Designing a minibinder against primosomal replication protein N

The target was primosomal replication protein N from a Burkholderiaceae bacterium.

Target sequence: MNQLRIRGKPVAKSALRYTPAGIAVLEASFAHEATVTEAAAERTLTFEFAAIALGAVAQALDREPLGKPMTLEGFIAPRTRRSTRLVMHITEFKITD

Starting minibinder sequence: MSVEEQRLYYMREFSLVLERIRRAEEASESEDEDIELHWMYIKIQSLGMRDKLEAAPPSEKPAAVAEARAVLADVERVLDFLES

This is the structural model for those sequences.
């Protein structure tokens, strides 16, 4: 099981690009802020994370302005087979009012 | 073919194409990022569409079948590119 659900605001987006086979690709950075409970203590988390979207999701995300809160769903993977850098693959998103 | 027969047909087609993808990816020697994104994309599209066909309630089956036809065509186009 590799499923990730997280809220964030897009703070940076690449230009929409297409692979040689014509798959839309969009890279983005999201700002996350939340209060979580760990070991019976509350902690405030504030960080940015890298994300990528493919196909129709990339095109849909390209149309959204920066700064809008979103709920993201997807999974986490390394950028390439040998990379130590992780990226969230966004498979679905919804605008959070 | 009935909508239910088409649903089962496409579920089987996606199972077959997932096996074709697995074999083709294993034979691939490329480490290019975009090539890896292609493999990832067609696996996600195929698994997702097969799961959608399996879970579709009766009212959504005709739309799911229409979507499956388009998704399969797109997956096969990308796979043909990868195997060329």
């Amino acid at each position: 099981m590799n499923q990730l659900r997280i809220r964030g605001k897009p703070v940076a987006k690449s230009a929409l690009r297409y692979t040689p086979a014509g798959i839309a690709v969009l890279e983005a950075s999201f700002a996350h802020e939340a209060t979580v409970t760990e070991a019976a203590a509350e902690r405030t988390l504030t960080f940015e994370f890298a994300a990528i979207a493919l196909g129709a999701v990339a095109q849909a995300l390209d149309r959204e302005p920066l700064g809008k809160p979103m709920t993201l769903e997807g999974f986490i993977a390394p950028r390439t087979r040998r990379s130590t850098r992780l990226v969230m693959h966004i498979t679905e998103f919804k605008i959070t009012d | 073919m009935s909508v239910e027969e088409q649903r089962l047909y496409y579920m089987r087609e996606f199972s077959l194409v997932l096996e074709r993808i697995r074999r083709a990816e294993e034979a691939s020697e490329s480490e290019d990022e975009d090539i890896e994104l292609h493999w990832m994309y067609i696996k996600i599209q195929s698994l997702g569409m097969r799961d959608k066909l399996e879970a579709a309630p009766p009212s959504e089956k005709p739309a799911a079948v229409a979507e499956a036809r388009a998704v399969l065509a797109d997956v096969e186009r990308v796979l043909d590119f990868l195997e060329s």

All structures and effects described here came from computational predictions assessed at the binding interface, not from measurements.

The first variant carried F81W, in the binder's third helix, and the outcome for predicted binding was essentially no change. Phe81 had rested against Pro20 and Ala21 in a target loop, and the larger tryptophan ring covered the same residues. The starting sequence remained the working design.

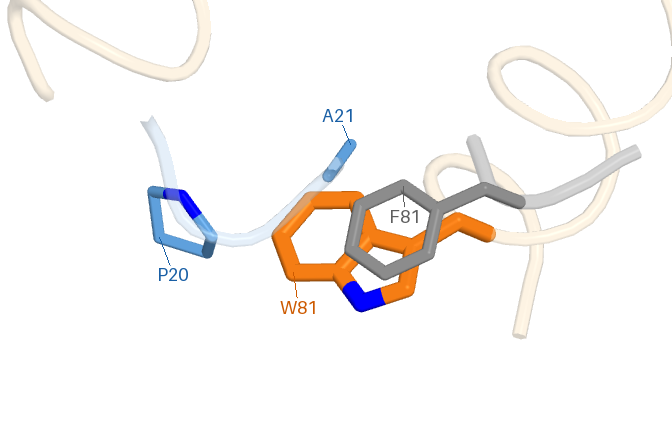
Close-up of F81W beside the target's Pro20 and Ala21, with the old side chain in gray, the new one in orange and target residues in blue. These views use one predicted model apiece and draw its polar contacts as dashes; a bond that most other predictions lack is treated as absent in the text.

With D34N, in the second helix, predicted binding stayed put. The binder's Asp34 had formed a salt bridge with the target's Arg17. Asparagine made a hydrogen bond instead and still leaned on the target's Thr19 and Pro20, suggesting that a neutral polar group could serve here. The swap was not kept.

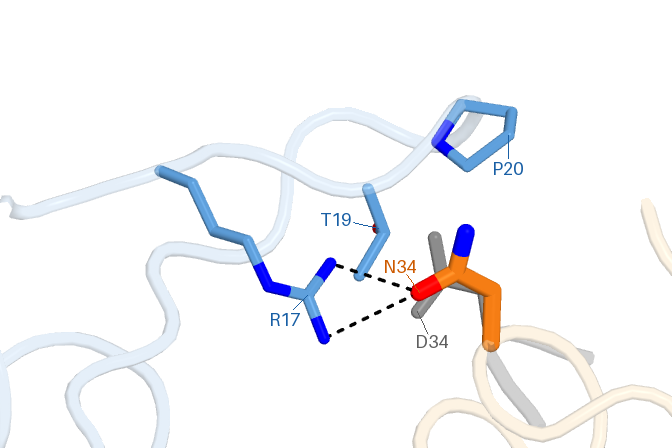
Close-up of D34N with the target's Arg17, Thr19 and Pro20.

Computed binding strength for the R77M variant was far lower than for the working design. Arg77, in the binder's third helix, had hydrogen-bonded to the backbone of the target's Ala21, which a methionine side chain cannot do. That loss may have mattered, but the variant could not be placed reliably on the target, leaving the cause uncertain. Arginine stayed.

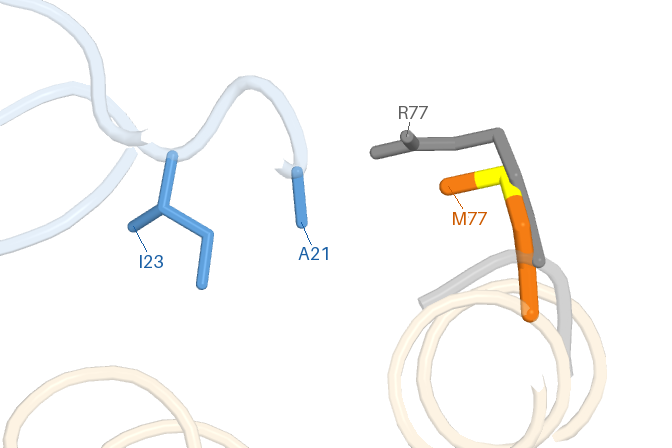
Close-up of R77M with the target's Ala21 and Ile23.

In terms of predicted binding, E31K was an improvement, and it became the working design. Glu31, in a binder loop, had only grazed the target's Arg82. Lysine lay against that arginine, while the binder's Glu36 lost touch with the target's Thr80. The closer packing may have helped, but bringing like charges together is normally unfavorable, so the contacts did not fully explain the gain.

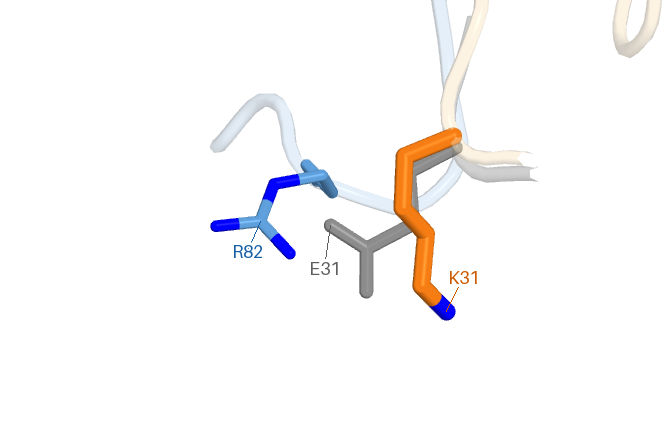
Close-up of E31K with the target's Arg82.

The M40Y variant's modelled affinity was lower than the working design's. Met40, in the binder's second helix, had sat against the target's His89. Tyrosine kept that contact and added a hydrogen bond to the backbone of the target's Pro78. Perhaps the rigid ring fitted less comfortably than a flexible chain, although the contacts showed no penalty. The swap was dropped.

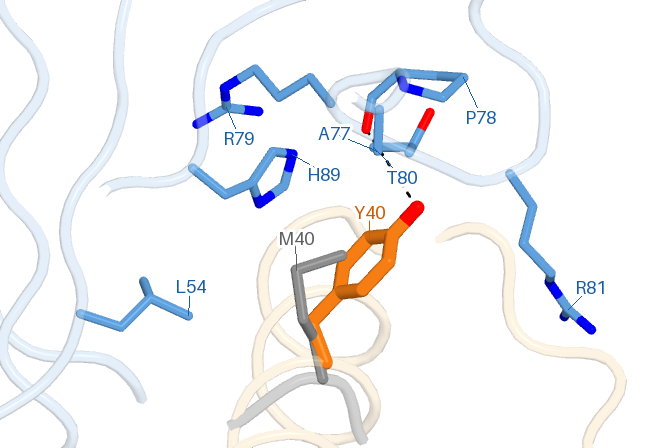
Close-up of M40Y with target residues including Pro78 and His89.

What Y41F did to predicted binding was weaken it, so the second helix kept its tyrosine. Phenylalanine preserved the packing against the target's Ile23 and Leu54 and also reached Gly55. Elsewhere, the salt bridge to the target's Arg81 passed from the binder's Glu36 to Glu25, and its Lys31 gained a backbone hydrogen bond to the target's Arg82. None of this clearly explained why removing the hydroxyl hurt.

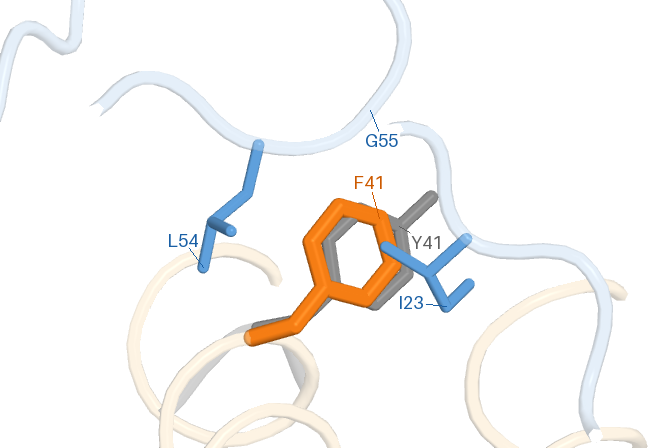
Close-up of Y41F with the target's Ile23, Leu54 and Gly55.

The outcome of E36I for modelled engagement of the target was a loss, and it was discarded. Glu36, in the binder's second helix, had held the target's Arg81 through packing, a salt bridge and a hydrogen bond to its backbone. Isoleucine hardly reached it, and the binder's Lys31 and Glu33 lost contacts with the target's Arg82 and Arg79, respectively. A branched hydrophobic residue probably suited this charged loop poorly.

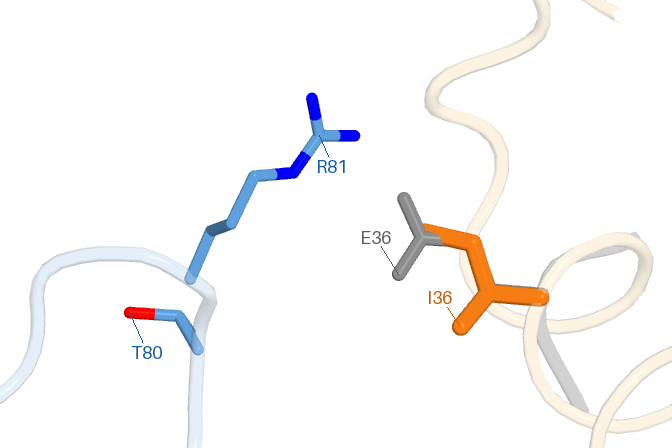
Close-up of E36I with the target's Thr80 and Arg81.

With H38D, also in the second helix, predicted binding went up, and this variant became the working design. Aspartate gave up histidine's contact with the target's Ile23 but kept its packing and hydrogen bonds with Thr19 and the Ala21 backbone. A compact hydrogen-bond acceptor plausibly fitted this loop better.

Nearby contacts shifted too and may have contributed. The binder's Ile35 replaced Asp34 against the target's Pro20. At the target's Arg82, the binder's Glu36 gained a salt bridge and Lys31 traded packing for a backbone hydrogen bond.

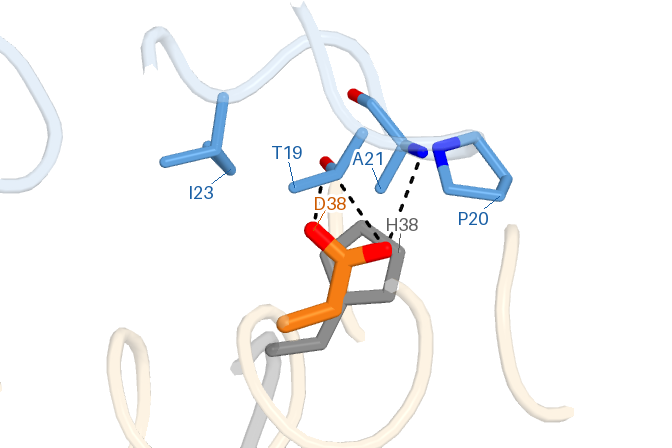
Close-up of H38D with the target's Thr19, Pro20, Ala21 and Ile23.

Predicted binding strength for the M40Q variant was about level with the working design. Where methionine had nestled against the target's His89, glutamine hydrogen-bonded to it. A flexible polar chain thus seemed an even trade for a nonpolar one, and Met40 stayed in the binder.

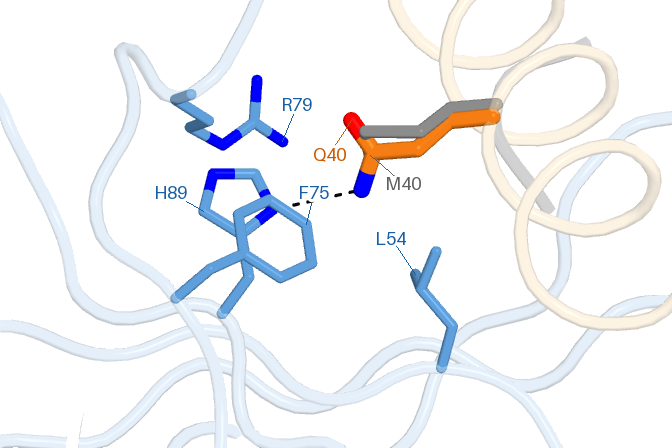
Close-up of M40Q with target residues including Phe75 and His89.

In terms of computed binding, E33Y was a step backward and was not adopted. Glu33, in the binder's second helix, had paired with the target's Arg79 and rested on Thr80. Tyrosine offered only a hydrogen bond to the Arg79 backbone. The binder's Lys31 and Glu36 also lost bonds to the target's Arg81–Arg82 stretch, although its Met40 reached the target's Phe75. The acid probably helped seat the helix against this positively charged loop.

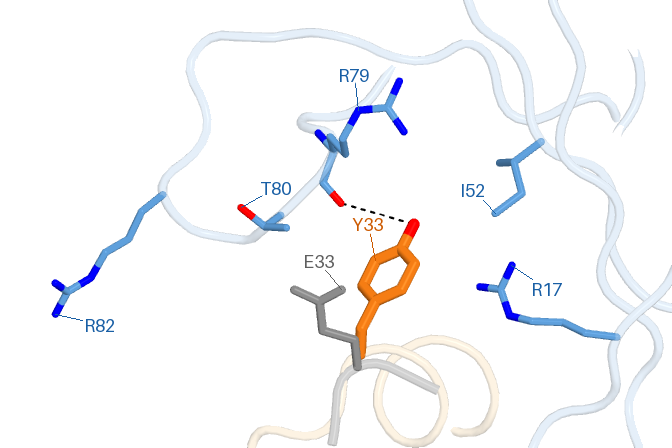
Close-up of E33Y with target residues including Arg79, Thr80 and Arg82.

The V78T variant's expected affinity fell below the working design's, so valine stayed in the third helix. Val78 had fitted against the target's Ala21 and Ile23, whereas threonine, similar in shape but polar, only brushed them. The binder's Arg77 also lost its bond to the Ala21 backbone, while its Tyr41 picked up the target's Gly55. This patch apparently preferred a methyl group to a hydroxyl.

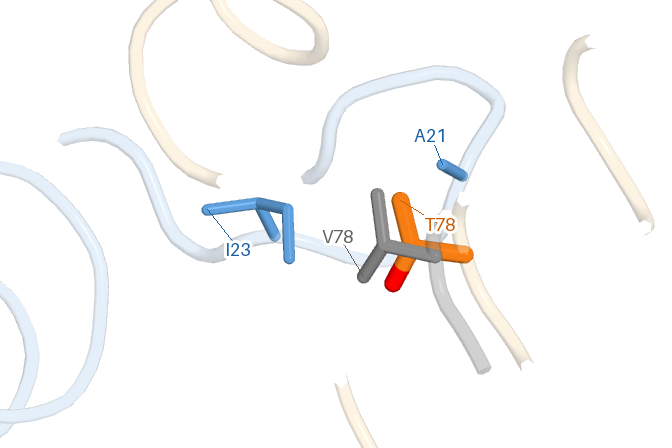
Close-up of V78T with the target's Ala21 and Ile23.

F81L weakened predicted binding and was set aside. Leucine still met the target's Ala21 but no longer covered Pro20, and the binder's Val78 slipped off the target's Ile23, though its Lys31 regained packing on the target's Arg82. Aromatic rings stack well against proline, which may be why hydrophobicity alone fell short.

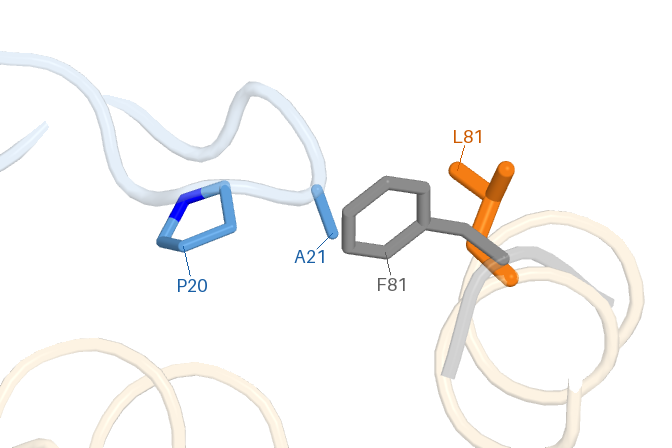
Close-up of F81L with the target's Pro20 and Ala21.

Tried again, now alongside E31K and H38D, F81W brought a loss in modelled engagement and was not kept. Tryptophan still covered the target's Pro20 and Ala21, and the binder's Asp34 regained Pro20, but its Val78 lost Ala21. The larger ring may have displaced its neighbor in this setting. A swap that had been neutral in one design did not stay neutral in another.

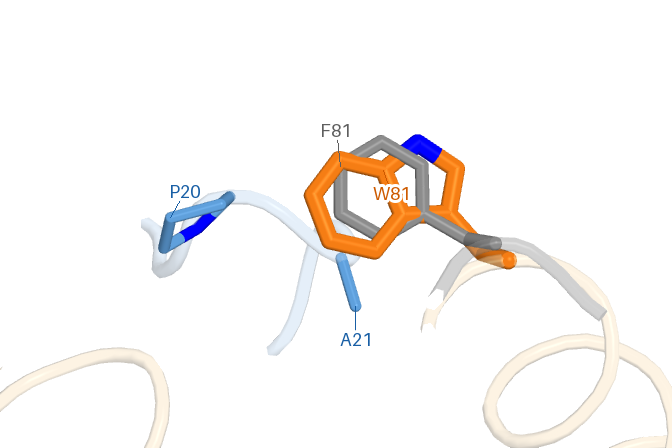
Close-up of F81W in the later design with the target's Pro20 and Ala21.

With F81S, predicted binding went down sharply, and phenylalanine stayed. Serine left the target's Pro20 and scarcely met Ala21, and a regained contact between the binder's Glu36 and the target's Thr80 did not compensate. Taken together, the swaps here suggested that the loop needed a broad nonpolar cover, with phenylalanine about the best size.

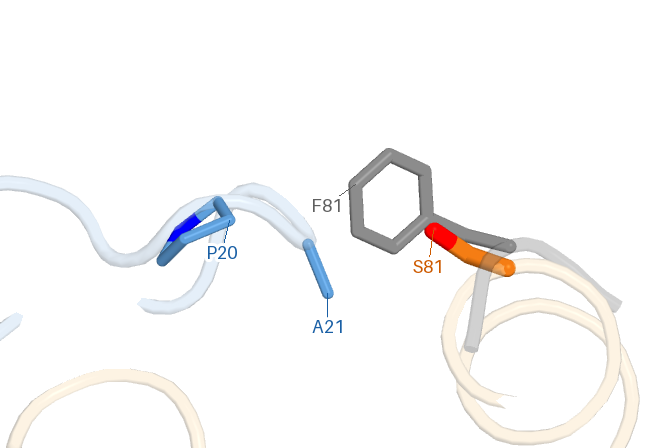
Close-up of F81S with the target's Pro20 and Ala21.

Modelled binding strength for the D38R variant was far below the working design's, and it was rejected. The binder's Asp38 had hydrogen-bonded to the target's Thr19 and the Ala21 backbone. Arginine is much longer, oppositely charged and a poor acceptor, so it probably could not fill that role. No dependable bound arrangement emerged to check this against.

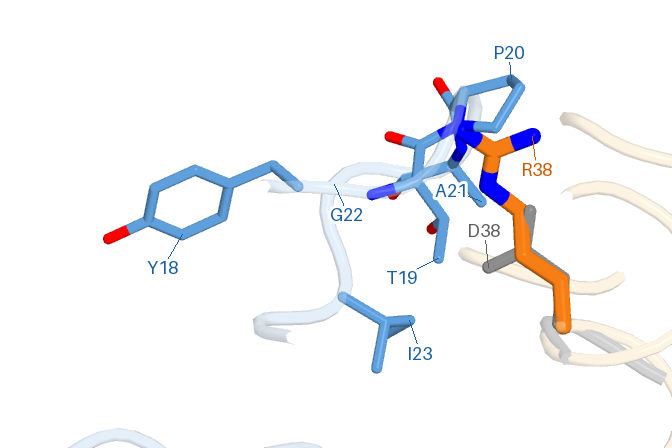
Close-up of D38R, laid onto the earlier design's pose, with the target's loop and flanking residues from Tyr18 to Ile23.

In terms of predicted binding, E36Q was neither a gain nor a loss, and glutamate stayed. Glutamine gave up the salt bridges to the target's Arg81 and Arg82 and the hydrogen bond to the Arg81 backbone. The binder's Lys31 also lost its bond to Arg82, while its Met40 reached the target's Phe75. The charge therefore seemed dispensable, and isoleucine's earlier cost more likely reflected its branching or hydrophobicity.

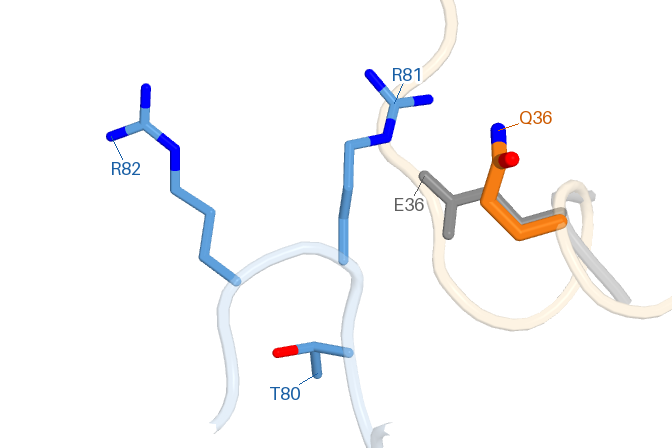
Close-up of E36Q with the target's Thr80, Arg81 and Arg82.

The M40R variant's computed affinity was higher than the working design's, and the swap was kept. In place of methionine's packing on the target's His89, arginine hydrogen-bonded to both His89 and the Pro78 backbone. Tyrosine and glutamine had each made one of these bonds without a gain, so a long, flexible donor spanning the sites may have been the advantage. Meanwhile, the binder's Glu36 settled against the target's Thr80 and Arg81, and both it and Lys31 lost their bonds to the target's Arg82.

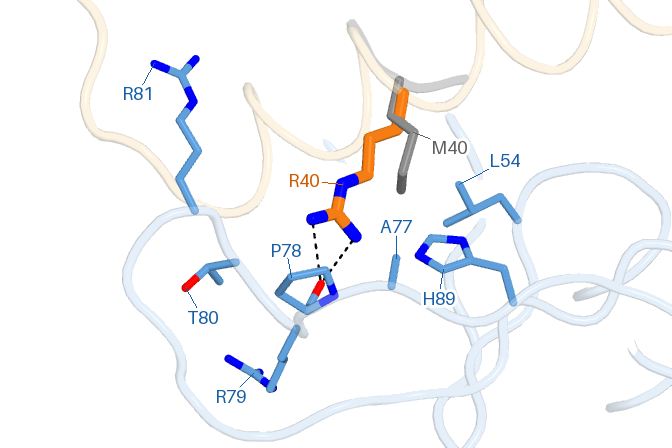
Close-up of M40R with target residues including Pro78, Thr80, Arg81 and His89.

This variant, combining E31K, H38D and M40R, was the best overall and was predicted to bind far better than the start, with a confidently modelled interface.

Final minibinder sequence: MSVEEQRLYYMREFSLVLERIRRAEEASESKDEDIELDWRYIKIQSLGMRDKLEAAPPSEKPAAVAEARAVLADVERVLDFLES

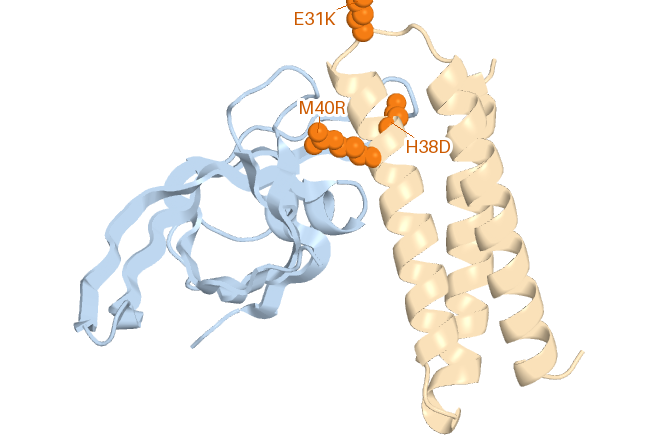
The whole final complex, with the target in pale blue, the binder in pale orange and side chains differing from the start as orange spheres.

The predictions favored a binder that held the target's Thr19–Ile23 segment with a compact acceptor at position 38, arginine at 77, nonpolar valine at 78 and phenylalanine at 81. On the target's strands, they favored tyrosine at binder position 41 against Ile23 and Leu54, and arginine at 40 linking Pro78 and His89. The binder's Leu37 and Ile44 supplied further hydrophobic packing but were never varied.

Near the target's arginines, the predictions favored glutamate at binder position 33 and lysine at 31, while 34 and 36 accepted either an acid or its amide. The swaps to avoid most were methionine at 77, serine at 81 and arginine at 38. Smaller predicted penalties came from tyrosine at 33 or 40, isoleucine at 36, phenylalanine at 41, threonine at 78, and leucine or, in the later design, tryptophan at 81.